Q: The target is the type I-E CRISPR-associated protein Cse2/CasB from Enterobacteriaceae.

Target sequence: MSIVKEEHKATLRKWREELQEKRGERASLRRSTTVNDVCLTDGFRLFLKNRQIKWQDEPEWRITALALIAAVSANVKAIDERQPFAAQLAAVMSKGRFTRLSAVKTPDELLRQLRRAVRLLNGSVNLDSLAEGVFRWCQESDDLLNHHRRQQRPTEFIRIRWALEYYQAGDADNEQNQ

Starting minibinder: NMEEIEVDEETIGMFLEDVVEGLNTLANQELSDEEREGWIQYLEESIMVVVIAYKQLVRKVRAL

In silico complex, binder last:
């Protein structure tokens, strides 16, 4: 089961549309460089309100994930659901940069790299896949901090899933160009 | 791929930071051959994005 509920995926698409009309909120989200800065924006407060999220009821890692999604989605211009997010990157992101993305250790580093990834995609993003990945990334980071070994298949860990999707899509692109 | 990027001043700033990071890493850190190649790819991609964004920005400015 997806870590992001279907009803929440629908509100993510509406959020992107609303940001088109909320220039000040969009600008502040786009300029925020850390999760803490994102959480201080009016855009983030609007994001939580629109999703009817009471931050008091959420574990910290989930607030972090919501902040990352709110900030990164401010760079999304269009929805493209033909491939998973990491597979989209194979056409536009060098292996060297993907290695940097795969190696990030903190949410602030993830924010930095995801913004660049979205810019390389020219804002055309599988937003649901991106959001799912961010939630799983933050959960896995929290598991590691708490020394919790989650019982799941290797391909369910997002760091592994992103790499598999990136390299598989890159191999398919090369074969089509034979 | 890179030719499809429509970029602005924010993109220039982001990838310029990456150029500085790549140059500093390559100049100042001891890297294996594999690590060095990865950082070279990162740097070259970042430079290419900055150049594309610069050209697009200049065209916009000259059209005004």
């Amino acid at each position: 089961m997806s870590i992001v509920k279907e009803e929440h995926k629908a509100t993510l698409r509406k959020w992107r549309e609303e940001l088109q009309e909320k220039r000040g909120e969009r600008a502040s989200l786009r300029r925020s460089t850390t999760v803490n800065d994102v959480c201080l924006t009016d855009g983030f407060r609007l994001f939580l309100k629109n999703r009817q999220i009471k931050w008091q009821d959420e574990p910290e890692w989930r607030i972090t994930a919501l902040a990352l999604i709110a900030a990164v989605s401010a760079n999304v211009k269009a929805i493209d659901e033909r491939q998973p997010f990491a597979a989209q990157l194979a056409a536009v992101m060098s292996k060297g940069r993907f290695t940097r993305l795969s190696a990030v250790k903190t949410p602030d580093e993830l924010l930095r790299q995801l913004r660049r990834a979205v810019r390389l995609l020219n804002g055309s993003v599988n937003l649901d896949s991106l959001a799912e990945g961010v939630f799983r990334w933050c959960q896995e980071s929290d598991d590691l901090l708490n020394h919790h070994r989650r019982q799941q298949r290797p391909t369910e860990f997002i760091r592994i899933r992103w790499a598999l999707e990136y390299y598989q899509a890159g191999d398919a692109d090369n074969e089509q160009n034979q | 791929n890179m030719e499809e990027i429509e970029v602005d001043e924010e993109t220039i700033g982001m990838f310029l930071e990456d150029v500085v990071e790549g140059l500093n890493t390559l100049a100042n850190q001891e890297l294996s051959d594999e690590e060095r190649e990865g950082w070279i790819q990162y740097l070259e991609e970042s430079i290419m994005v900055v150049v594309i964004a610069y050209k697009q920005l200049v065209r916009k400015v000259r059209a005004l």

A: Every structure and outcome here is a model's prediction, not a laboratory measurement.

Q: Binder E21, in helix 1, forms a salt bridge with target R112. What does E21->D do?

A: The variant ranks about level with the starting design, which stays the reference. D21 still reaches R112, and binder E17 now pairs with that arginine too. A shorter acid seems to serve equally well here.

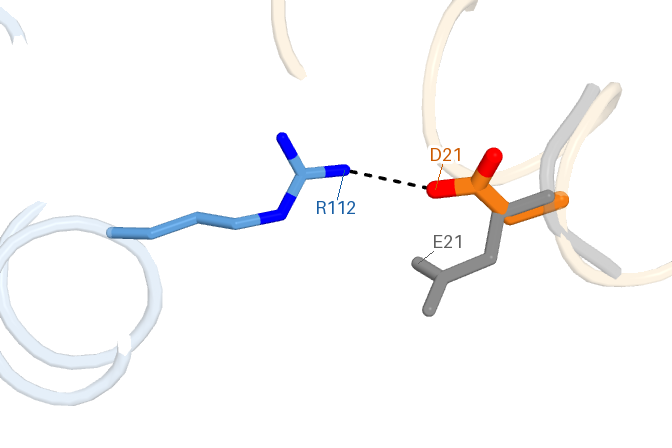
E21->D beside target R112, with the old side chain in gray, the new one in orange and the target in blue. Dashes in these pictures mark polar contacts in a single prediction; the discussion ignores those that don't recur across predictions.

Q: Binder G38, in helix 2, only grazes target G96. What about G38->L?

A: Predicted affinity rises, and this variant becomes the reference. L38 rests against target K95, G96 and T99. Leucine probably supplies nonpolar surface to cover a patch that glycine, lacking a side chain, leaves open.

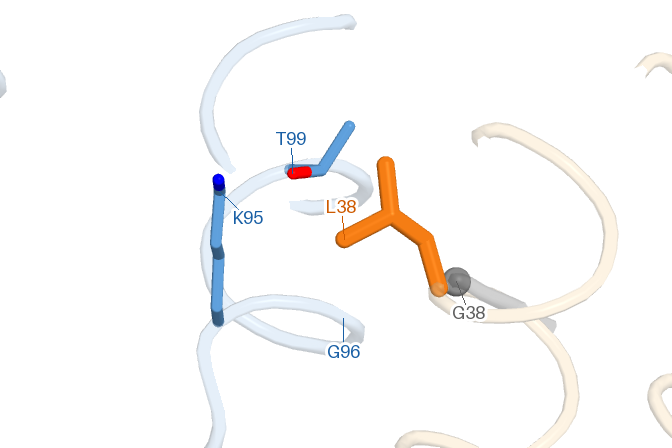
G38->L with target K95, G96 and T99.

Q: With L38 in place, what happens with T11->S, Y42->A and E45->D together? On the target, T11 hydrogen-bonds to R119, and Y42 lies against R97 and R100. Binder E45 nestles against M93, S94 and R97, hydrogen-bonding to the side chain and backbone of S94 and forming a salt bridge with R97.

A: This is a large predicted loss. S11 and D45 keep the polar contacts, and binder Q41 gains a backbone hydrogen bond with target S94, but A42 loses target R100 and D45 loses M93. Smaller side chains may fill the interface less well, though no single mutation can be blamed.

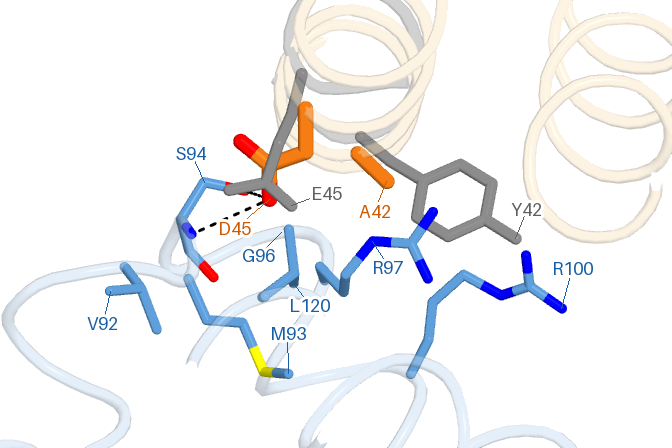
E45->D and Y42->A, with target residues including M93, S94, R97 and R100.

Q: What if E45->L alone replaces that glutamate beside target M93, S94 and R97?

A: The variant is predicted to bind much more weakly than the reference. L45 still touches R97, but the salt bridge, the hydrogen bonds to S94 and the contact with M93 are gone. The site appears to need a carboxylate that can accept hydrogen bonds and offset the arginine's charge, and leucine does neither.

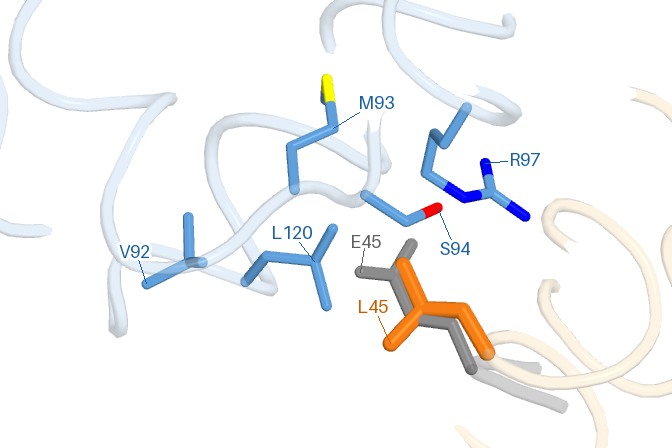
E45->L with target V92, M93, S94, R97 and L120.

Q: How does Y42->E fare, replacing the ring that lies against target R97 and R100?

A: Predicted affinity is essentially unchanged, so the reference keeps Y42. E42 stays against R97 and forms salt bridges with both arginines, while binder E45 trades its packing against R97 for target L120. Charge pairing plausibly makes up for the missing ring.

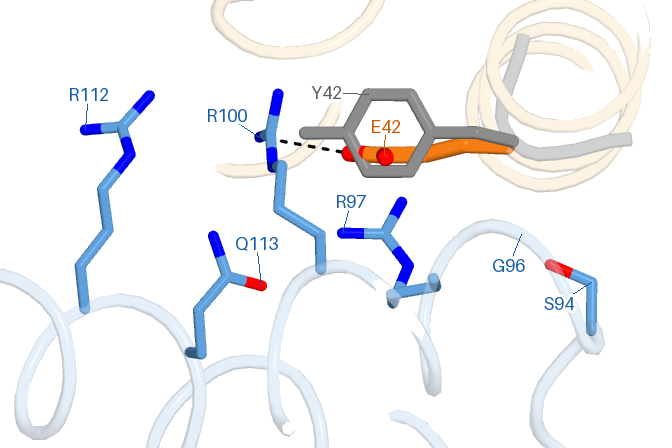
Y42->E among target residues including R97 and R100.

Q: Binder W39 also leans on target R100. What comes of W39->Y?

A: The modelled interaction gets weaker. Y39 still lies against R100 and even adds a hydrogen bond to it, so the contacts alone do not explain the loss. Tryptophan's broader ring may make a better platform for the arginine.

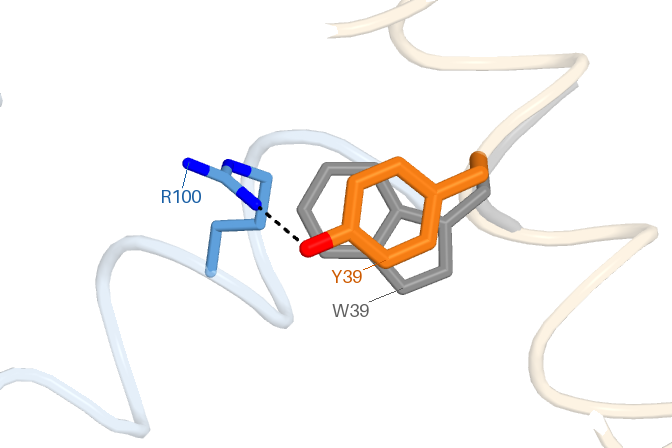
W39->Y beside target R100.

Q: And E10->N, F15->Y and E45->D? Binder E10 has salt bridges to target R30 and R119, F15 sits against R97, R116 and L120, and E45 engages M93, S94 and R97.

A: That variant ranks far lower. N10 merely brushes R119, and D45 retains only its hydrogen bonds to S94. Y15 keeps its neighbours and adds a hydrogen bond to the R116 backbone, while binder Y42 gains one to target Q113. The lost salt bridges may outweigh these additions, but the mutations' effects cannot be separated.

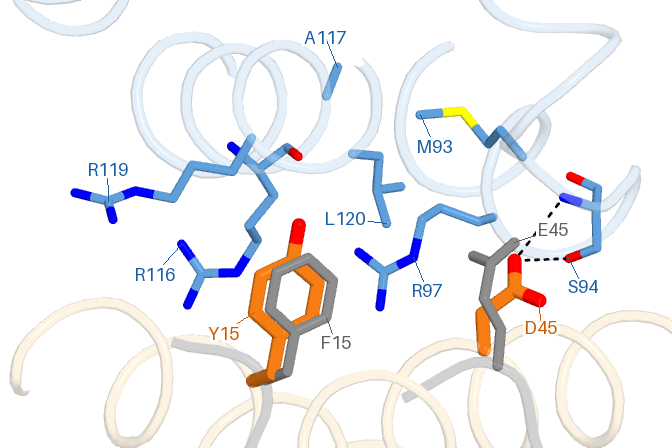
E45->D and F15->Y, with target residues including S94, R97, R116 and L120.

Q: Binder I5 skims target R119, L120 and N122, T11 hydrogen-bonds to R119, and E17 pairs with R116. What do I5->Y, T11->Y and E17->R do?

A: Predicted affinity falls. The binder shifts its pose, with Y5 finding no lasting partner and Y11 lying against R119 while hydrogen-bonding to target N75. Binder R17 ends up against target R112, placing like charges together. Binder E6 loses its backbone hydrogen bond to N122, and E10 and M14 lose contacts with R119. Repulsion and added bulk could both contribute.

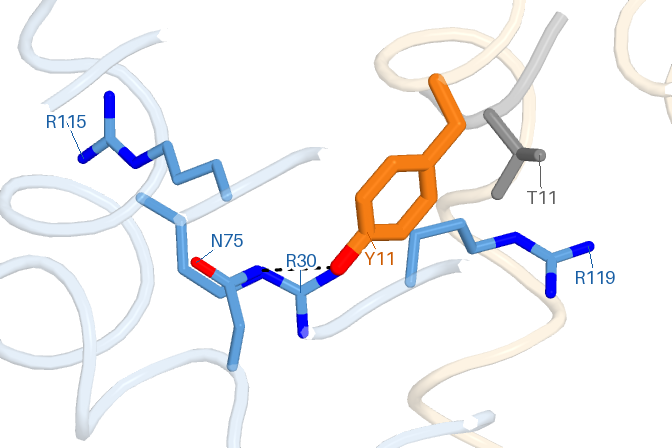
T11->Y with target R30, N75, R115 and R119.

Q: In the reference, binder E6 rests against target K77 in a salt bridge and has a backbone hydrogen bond with N122. What about E6->D?

A: The ranking hardly moves, and E6 stays. D6 preserves the salt bridge and hydrogen bond, suggesting that the packing it gives up against K77 matters little.

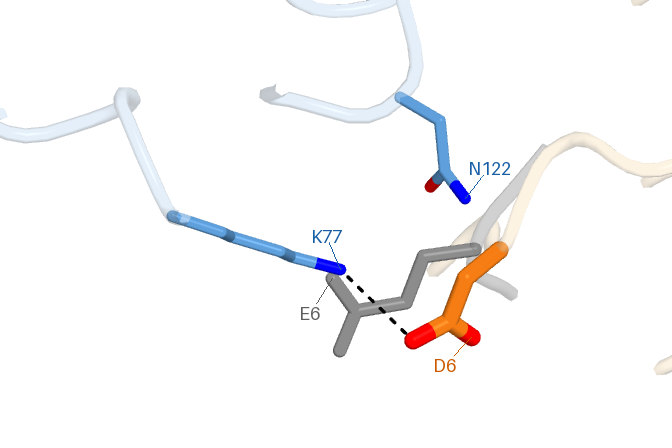
E6->D with target K77 and N122.

Q: What does E21->Y do, replacing the acid paired with target R112?

A: The modelled interaction is about as strong as before, and the reference stands. Y21 makes only glancing contact with R112. That salt bridge looks dispensable, perhaps because binder D18 pairs with the same arginine.

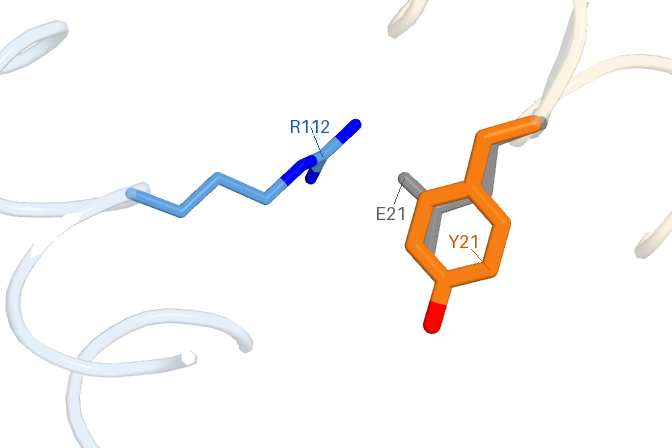
E21->Y beside target R112.

Q: Binder M14 lies along target R115, R116 and R119, with a backbone hydrogen bond to R116. E17 pairs with R116, and D18 with R97, R112 and R116. How do M14->G, E17->R and D18->Y fare?

A: The predicted loss is large. The binder cannot be placed reliably, so its new contacts are unknown. Removing acids and adding a positive charge opposite these arginines is a likely cause, and glycine may also loosen the helix.

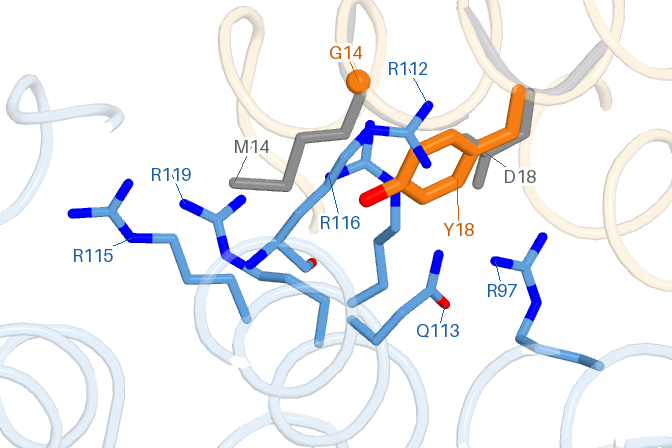
D18->Y and M14->G, with the variant laid onto the reference's pose near target R97, R112, R116 and R119.

Q: What about E10->M, T11->E and L38->F? On the target, E10 pairs with R30 and R119, T11 hydrogen-bonds to R119, and L38 covers K95, G96 and T99.

A: Predicted affinity falls sharply. M10 touches target R31 but forms no salt bridges, and F38 misses K95. E11 pairs with R119 and binder F15 gains contact with it, yet binder D8 and M14 lose their hold on that arginine, and E6 loses its bond to target N122. With both helices altered, the cost could come from either.

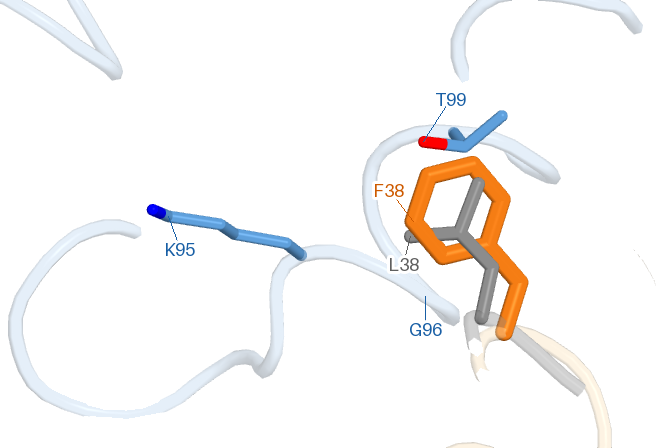
L38->F with target K95, G96 and T99.

Q: Binder E4 has a backbone hydrogen bond with target N122, D18 bridges R97, R112 and R116, and E21 pairs with R112. What follows from E4->M, D18->S and E21->R?

A: The variant ranks far below the reference, and no trustworthy arrangement of the complex emerges. Since position 21 tolerates losing its charge, the removal of D18 is a natural suspect. However, an arginine at 21 could repel target R112, and an effect of M4 cannot be excluded.

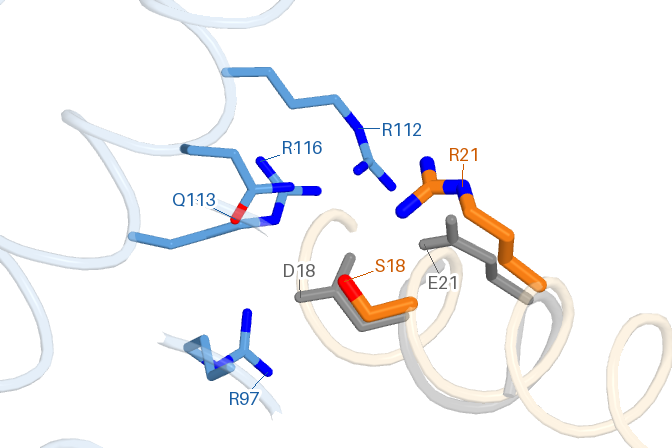
D18->S and E21->R, with the variant overlaid on the reference's pose beside target R97, R112, Q113 and R116.

Q: How about E6->W, M14->Y and V49->T? Binder E6 engages target K77 and N122, M14 lies along R115, R116 and R119, and V49 just reaches L120.

A: This variant is predicted to bind more weakly. W6 spreads across target R30, N75, K77 and R119 but lacks the glutamate's salt bridge and backbone hydrogen bond. Y14 and T49 keep the old contacts. Extra aromatic surface may be a poor trade for polar bonds here, although none of these mutations is isolated.

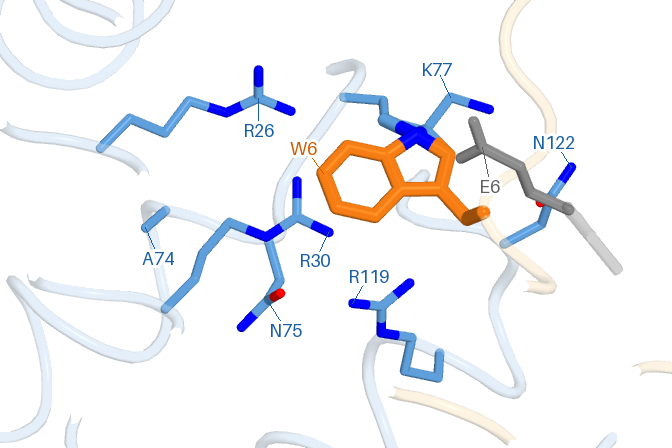
E6->W among target residues including R30, N75, K77 and R119.

Q: Target R119 has a salt bridge with binder D8 and a hydrogen bond with T11, and it touches M14, as do R115 and R116. What do D8->L, T11->I and M14->D do?

A: They bring a predicted gain, and the variant becomes the reference. L8 has no persistent target contact, and I11 rests against R119. D14 keeps the packing and backbone hydrogen bond with R116 while forming salt bridges to R116 and R119. Binder E3 now touches target R23 and pairs with R26 and R30, though E6 loses its bond to N122. An acid may be better placed at 14 than at 8, but the credit belongs to the combination.

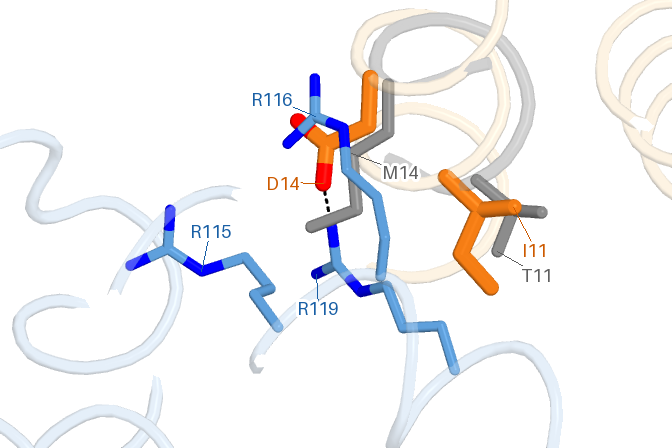
M14->D and T11->I with target R115, R116 and R119.

Q: Which design is best overall?

A: The one carrying D8->L, T11->I, M14->D and G38->L. It ranks far higher than the start, and its interface is predicted with confidence.

Final sequence: NMEEIEVLEEIIGDFLEDVVEGLNTLANQELSDEERELWIQYLEESIMVVVIAYKQLVRKVRAL

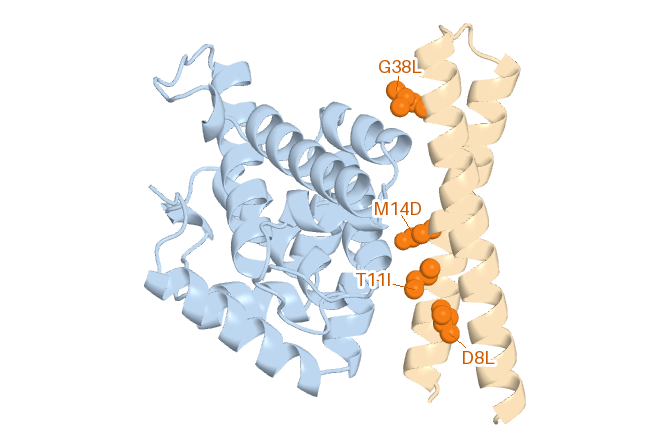
The final complex, with the target in pale blue, the binder in pale orange and the side chains that differ from the start as orange spheres.

Q: What does this target want from a binder?

A: The predictions favor acids facing its arginine-rich surface, supported by well-placed nonpolar side chains. On binder helix 1, E3, E6 and E10 meet the arginines around target R30, while D14, E17 and D18 converge on target R116 and between them reach R97, R112 and R119. Binder I11 and F15 add packing against target R119 and L120, respectively. Support for most of these choices comes from contacts and combined mutations, so their individual worth is uncertain.

Single mutations give clearer evidence on helix 2. The predictions favor leucine over glycine at 38, against target K95, G96 and T99, and tryptophan over tyrosine at 39, against R100. At 45 they favor glutamate, bonded to target S94 and R97. There is some freedom elsewhere in the binder: 42 accepts tyrosine or glutamate, 6 either acid, and 21 either acid or tyrosine.

They argue against leucine at 45 and, less directly, against shortening that glutamate, removing the acids at 10 or 18, or putting arginine at 17 or 21, opposite the target's own positive charges.